Researcher: A tyrosine on a strand, offering both its ring and its backbone, marks this site on an N-acetylmuramoyl-L-alanine amidase from Bacteroidales.

The target is: MLRHNNCKIDTIMIHCTATPMGREVSRKELDRWHKAENFEPYVDGNGRETYAGYHLLVHLDGSYERLRPDEHRGQHCPQQNMNNRAVAISYVGGVDINNKPCDTRTEAQKRTLLTLVRTYRARYPDAQVIGHRDVPGVRKACPSFDAKREYAGV

The starting minibinder is: MDRVERALEDLIFDLRLFVAYFKEVIAEGGGRPSAEDMEQARRQMESFLRELREVLEAMARALRGERGER

The predicted pose of the binder on its target:
């Protein structure tokens, strides 16, 4: 079981699942994929394991799920120690039907993401808001839109 | 006790997330939420209730553990 890290949350990081437009991803599917990647699991107080490495997942209809407590390290970005510094909010989507990076966010997802970012900014007023691709050493298009620019005034 | 306090603060914050979600996404614009919107809100609340149950179980274990410590 992981112990609480000494790192403070200083980053709100937006991810996508890098899955095709219109294709839903369940918590169970994501968990299975990240387990296959050998991600370190979060183990809750009842012994249940969660391998999904984000803190929150935002579904196509705009609903969202808590995957890990914010204070538990994530498994989403090892660069710059971000697994210990960031709350990772991922939306389902991020590529088009040809598997090219694409802003596939539904209107409901856009509203939910903005709402979550605002609420996290209130809790962590000094935190930066960035996309996965904004982290030095990351060579991905994730989250397939310019989160740093979009949330700059939030 | 620190573990219990953190769990309570996390629960409070997750409720704040739900309230913001309900206000800004489900009921946004002062319009009437559709039946589908309300079903979505209900499903979101069920997810929160599962989280709440887990926290309450963890609190119970922590309090039992503290009885022998101080």
């Amino acid at each position: 079981m992981l112990r609480h890290n000494n790192c403070k949350i200083d980053t709100i990081m937006i991810h996508c699942t890098a899955t095709p437009m219109g294709r839903e991803v369940s918590r169970k599917e994501l968990d299975r994929w990240h387990k296959a990647e050998n991600f370190e699991p979060y183990v809750d107080g009842n012994g249940r394991e969660t391998y999904a490495g984000y803190h929150l997942l935002v579904h196509l209809d705009g609903s969202y799920e808590r995957l890990r407590p914010d204070e538990h390290r994530g498994q989403h970005c090892p660069q710059q120690n971000m697994n210990n510094r960031a709350v990772a909010i991922s939306y389902v989507g991020g590529v088009d039907i040809n598997n090219k990076p694409c802003d596939t966010r539904t209107e409901a997802q856009k509203r939910t993401l903005l709402t979550l970012v605002r609420t996290y900014r209130a809790r962590y007023p000094d935190a930066q808001v960035i996309g996965h691709r904004d982290v030095p050493g990351v060579r991905k298009a994730c989250p397939s839109f310019d989160a740093k620019r979009e949330y700059a005034g939030v | 006790m620190d573990r219990v306090e953190r769990a309570l603060e996390d629960l409070i914050f997750d409720l704040r997330l739900f309230v913001a979600y309900f206000k800004e996404v489900i009921a946004e614009g002062g319009g009437r939420p559709s039946a589908e919107d309300m079903e979505q809100a209900r499903r979101q609340m069920e997810s929160f209730l599962r989280e709440l149950r887990e926290v309450l179980e963890a609190m119970a274990r922590a309090l039992r553990g503290e009885r022998g410590e101080r």

How does it sit?

Modeller: Binder helix 1 lies across that tyrosine, target Y64, and the target helix bearing T119 and Y120. Binder helix 2 follows target D61 to R66. All structures and outcomes here are predicted, not measured.

Researcher: The first candidate changes the binder with F13->M and D14->S in helix 1, and R43->T and E51->S in helix 2. What happens?

Modeller: A large predicted loss, with no reliable pose. Originally, F13 rests on target T119, Y120 and R123, D14 and E51 meet target R66, and R43 pairs with target D61. An aromatic ring and salt bridges go together, so the cause is unresolved.

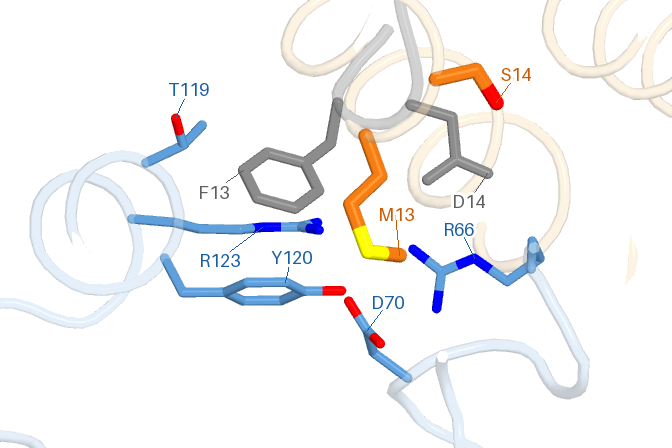
F13->M and D14->S overlaid on the earlier pose near target R66, Y120 and R123, with old side chains gray, new ones orange and target residues blue. The close-ups each come from a single predicted structure, whose polar contacts are dashed; the text counts only contacts that most of the models share.

Researcher: What about L17->M, F18->L, K23->R and V25->L, all in helix 1?

Modeller: Predicted affinity is about level. Methionine keeps L17's packing on target T119 and Y120 and adds L56 and Y64. Binder position 18 keeps its backbone hydrogen bond to target Y64, position 23 stays uninvolved, and position 25 leaves target R111 and T112. The effects may cancel.

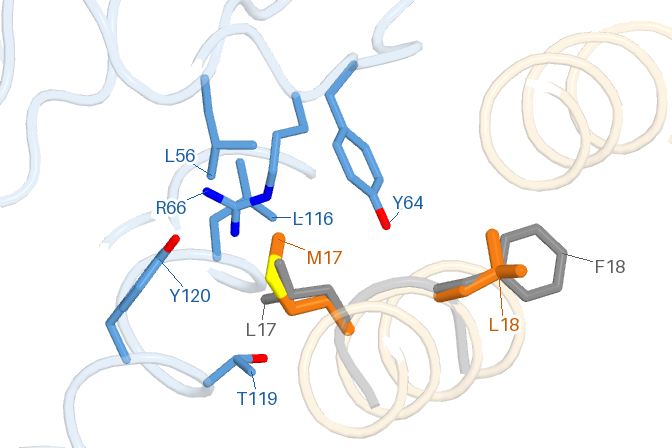
L17->M and F18->L near target L56, Y64 and Y120.

Researcher: And Q44->S alone, in helix 2?

Modeller: Predicted affinity rises, and this becomes the template, the design that further changes build on. Like glutamine, serine packs on target Y64 and hydrogen-bonds to its backbone. Binder S47 now reaches target E65 and the R66 backbone, though binder E54 loses its salt bridge to target R48. The shorter side chain probably lets the helix settle against the strand.

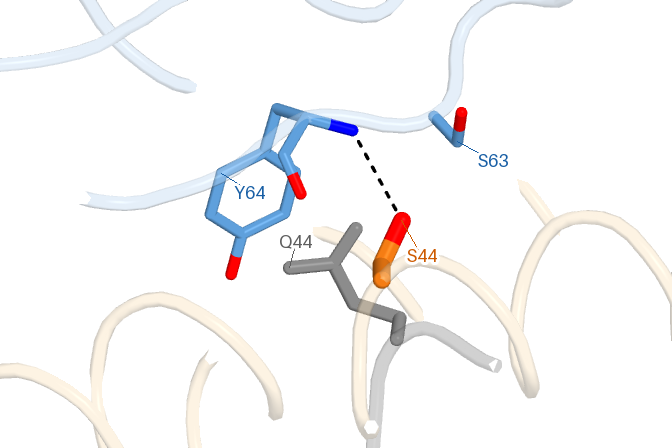
Q44->S beside target S63 and Y64.

Researcher: Next is R3->Q in helix 1, with E57->Q, A58->G and R61->E late in helix 2.

Modeller: The set is predicted to be tolerated, with no advantage. Binder Q57 keeps the hydrogen bond to target N46 but, being neutral, loses the salt bridge to R48. Binder positions 3 and 61 leave target G45, and G58 grazes target N46. This edge seems forgiving.

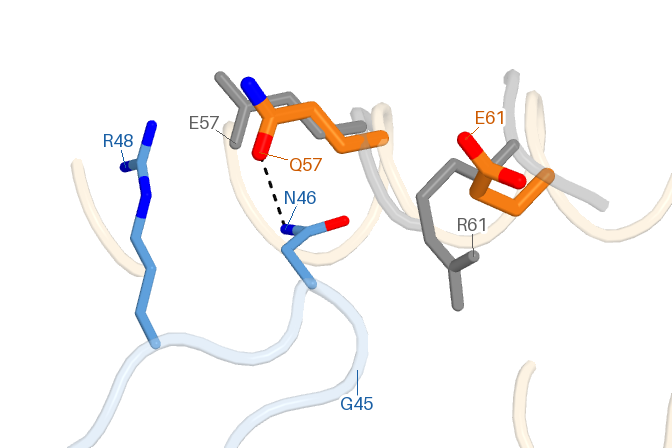
E57->Q and R61->E near target G45, N46 and R48.

Researcher: How do F13->Y, L17->H, R43->A and E57->D fare?

Modeller: They are computed to be strongly unfavorable, and no convincing pose emerges. Polar groups replace hydrophobic ones against target T119 and Y120, which may be costly. But alanine also cannot pair with target D61, and aspartate shortens the reach toward target R48.

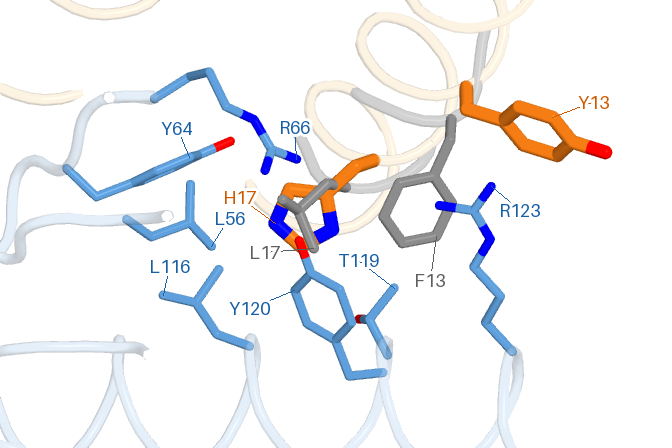
F13->Y and L17->H overlaid on the earlier pose near target T119, Y120 and R123.

Researcher: What of F13->L and D14->K, with R50->Q and E51->I in helix 2?

Modeller: Predicted affinity falls sharply, leaving the pose uncertain. Lysine puts positive charge where binder D14 pairs with target R66, so repulsion is plausible. The candidate also gives up F13's ring and R50's salt bridge to target E65, and alters position 51 against target R66.

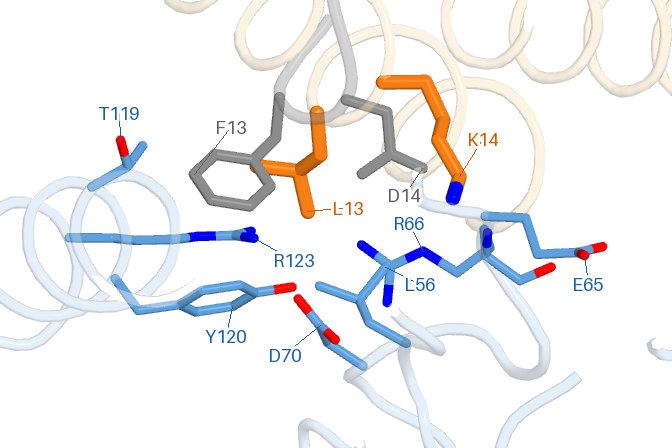
F13->L and D14->K overlaid on the earlier pose near target R66, Y120 and R123.

Researcher: Take L17->V and E24->Q in helix 1, with E51->S and E54->N.

Modeller: The predicted loss is large, and the binder shifts. Valine touches target Y64, L116 and T119 but misses Y120. Binder Q24 hydrogen-bonds to target R118 in place of a salt bridge, positions 51 and 54 disengage, and binder D14 loses its salt bridge to target R66. Shorter side chains may seat the helices poorly.

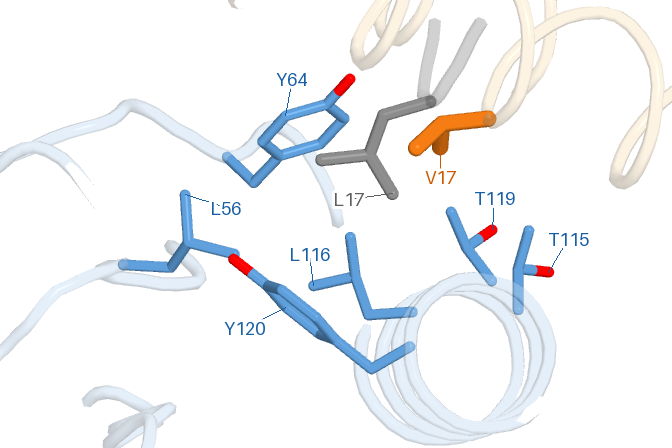
L17->V among target Y64, L116, T119 and Y120.

Researcher: And D10->N, F18->L, R43->K and E51->V, across both helices?

Modeller: Together they give a predicted gain and form the new template. Binder D10 sits uneasily near the equally negative target E71, whereas asparagine hydrogen-bonds to it. Binder K43 keeps the salt bridge to target D61 and adds packing on S63. Binder V51 still packs on target R66, and L18 keeps the backbone bond. Relieved repulsion could help, but no change is isolated.

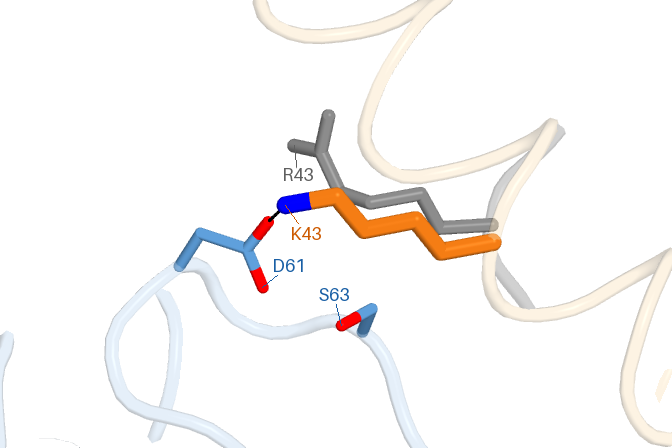
R43->K beside target D61 and S63.

Researcher: What does S44->N do?

Modeller: Predicted affinity is lower. Asparagine retains serine's contacts with target Y64, but binder Y21 loses target T112, E24 its hydrogen bond to target T115, and E28 its salt bridge to target R111. Extra bulk here may ease helix 1 away.

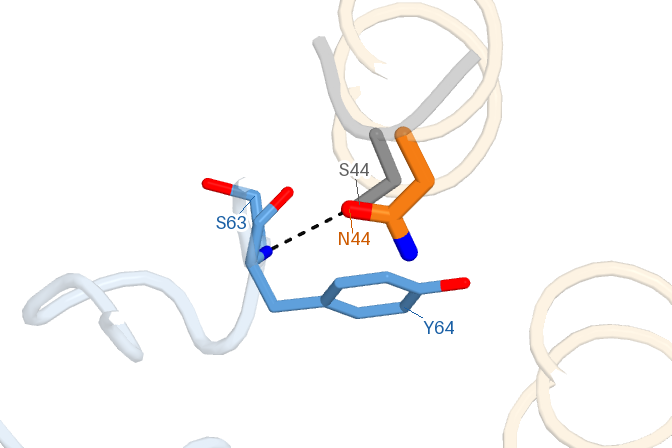
S44->N beside target S63 and Y64.

Researcher: And R16->I, in helix 1?

Modeller: It is computed to be neutral. Arginine has no lasting contact and isoleucine only brushes target T119, presumably burying too little surface to matter.

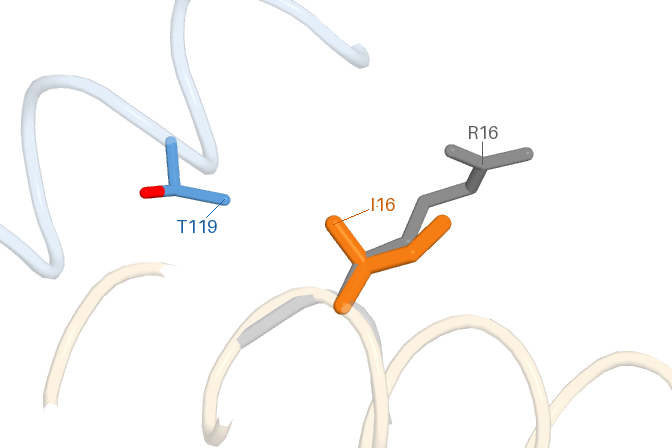
R16->I near target T119.

Researcher: How about Q40->A, in helix 2?

Modeller: Predicted affinity hardly moves. Alanine gives up the hydrogen bond to the target D61 backbone and the contact with G62, while still packing on D61 and S63. That bond appears dispensable.

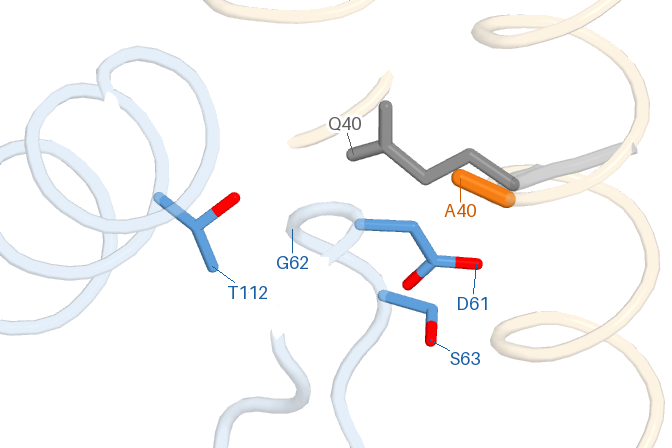
Q40->A near target D61, G62 and S63.

Researcher: Consider R6->K, F13->I and L17->K in helix 1, with S44->H.

Modeller: This is predicted to be severely damaging, with no trustworthy pose. Binder R6, which pairs with target E71, stays positive. Likelier causes are a charge in L17's hydrophobic seat, the loss of F13's ring, or histidine crowding target Y64.

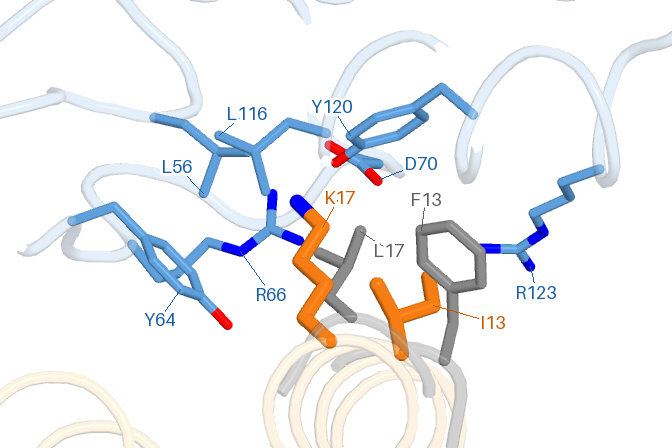
L17->K and F13->I overlaid on the earlier pose near target Y64, Y120 and R123.

Researcher: What about F13->G, L18->F, V25->E and S44->Y?

Modeller: Predicted affinity is far lower, and the placement is unresolved. Glycine leaves no side chain for target T119, Y120 and R123, and tyrosine is bulky for serine's spot on target Y64. Binder position 25 becomes charged beside target R111, while F18 merely restores the starting residue.

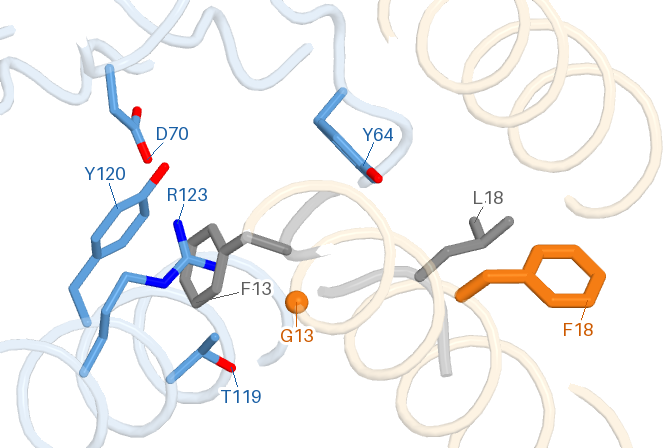
F13->G and L18->F with target Y64, Y120 and R123.

Researcher: And A58->R, late in helix 2?

Modeller: No appreciable predicted gain or loss. Arginine trades packing on target G45 for a salt bridge to E71, while binder R50 loses contacts with target R27 and the R66 backbone, perhaps offsetting it.

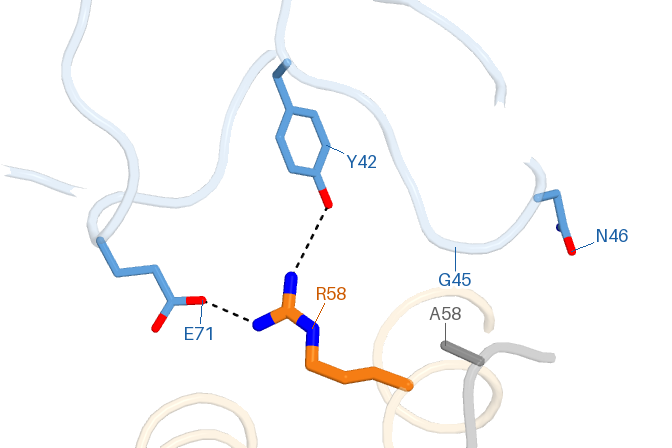
A58->R near target G45, N46 and E71.

Researcher: What does E28->K do, in the binder's loop?

Modeller: The reversal is predicted to be tolerated. The salt bridge to target R111 becomes a like-charge contact with some packing, and binder E24 loses its bonds to target T115 and R118. The contacts don't explain why that costs so little.

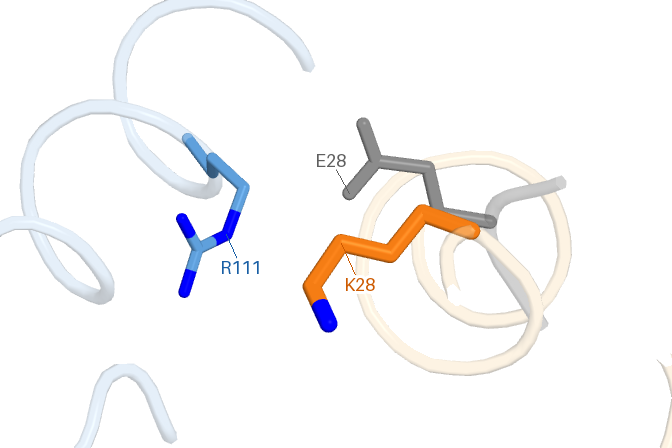
E28->K beside target R111.

Researcher: And A20->P, within helix 1?

Modeller: Predicted affinity stays much the same. Proline packs on target T119, which alanine only skims, but binder L18's backbone bond to target Y64 and N10's bond to target E71 disappear. Proline usually strains a helix, and the added packing may compensate.

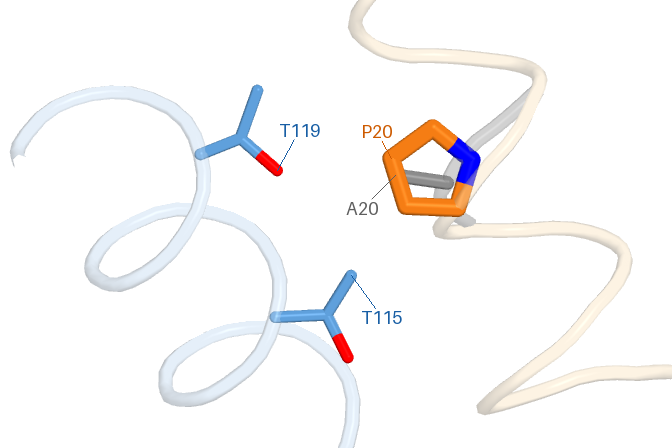
A20->P near target T115 and T119.

Researcher: How does S44->E fare?

Modeller: Predicted affinity falls steeply. The pose shifts, glutamate makes none of serine's contacts with target Y64, and binder Q40 leaves target D61. A longer, charged side chain probably cannot fit against this backbone.

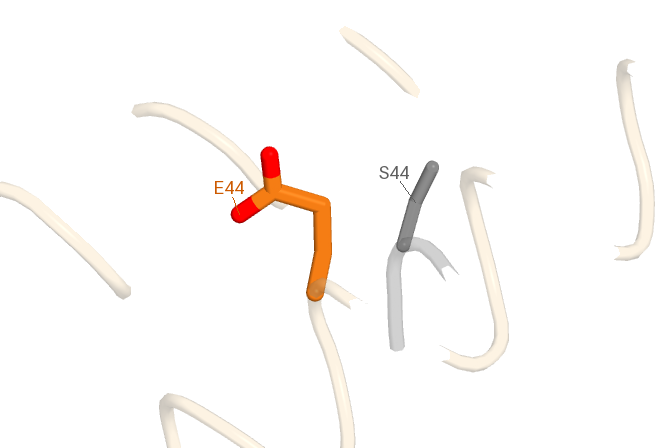
S44->E, with the old binder laid onto the new pose and no target residue near enough to draw.

Researcher: And L17->Y?

Modeller: It is computed to be highly unfavorable. Tyrosine leaves leucine's partners, target T119 and Y120, for Y64, T112, T115 and L116. Binder L18 and Y21 lose target Y64, and F13 loses target R123. The ring seems too large for the seat and displaces its neighbors.

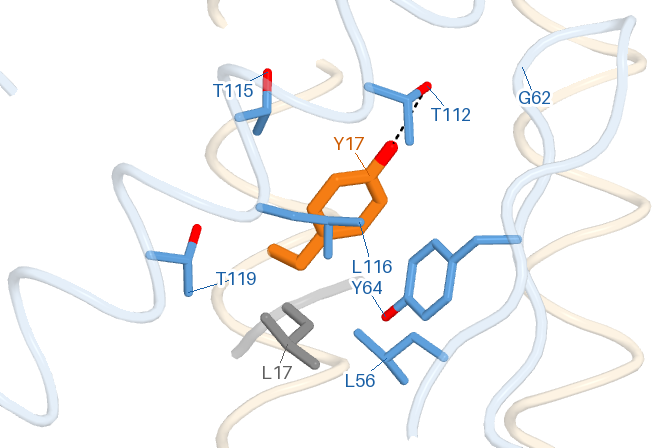
L17->Y among target Y64, T112, T115 and L116.

Researcher: Which design is best overall?

Modeller: The template carrying Q44->S, D10->N, F18->L, R43->K and E51->V. Its modelled interface is confident, and its predicted affinity is far higher than at the start.

Its sequence is: MDRVERALENLIFDLRLLVAYFKEVIAEGGGRPSAEDMEQARKSMESFLRVLREVLEAMARALRGERGER

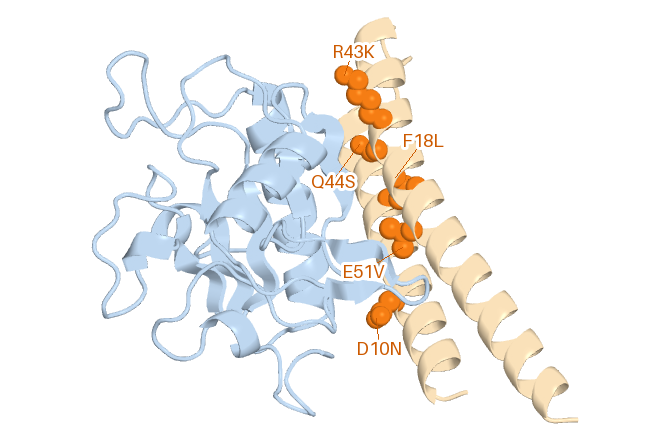
The final complex, with the target pale blue, the binder pale orange and side chains that differ from the start as orange spheres.

Researcher: So what does this target want from a binder?

Modeller: The predictions favor hydrophobic packing on target T119 and Y120, from phenylalanine at binder position 13 and leucine, or perhaps methionine, at 17. Every candidate replacing F13 loses its pose, though always alongside other changes. At target Y64, they favor a small hydrogen-bonding serine at binder position 44, with L18's backbone and Y21's ring also engaged.

Around that core, the favored design sets binder D14 and V51 against target R66, K43 against target D61, and neutral N10 beside target E71, although their separate contributions are unknown. Binder positions 16, 20, 28, 40 and 58 tolerate the changes tried, without predicted gain. The predictions argue against larger or charged side chains at binder position 44, against tyrosine at 17 and, less certainly, against polar or shorter residues there.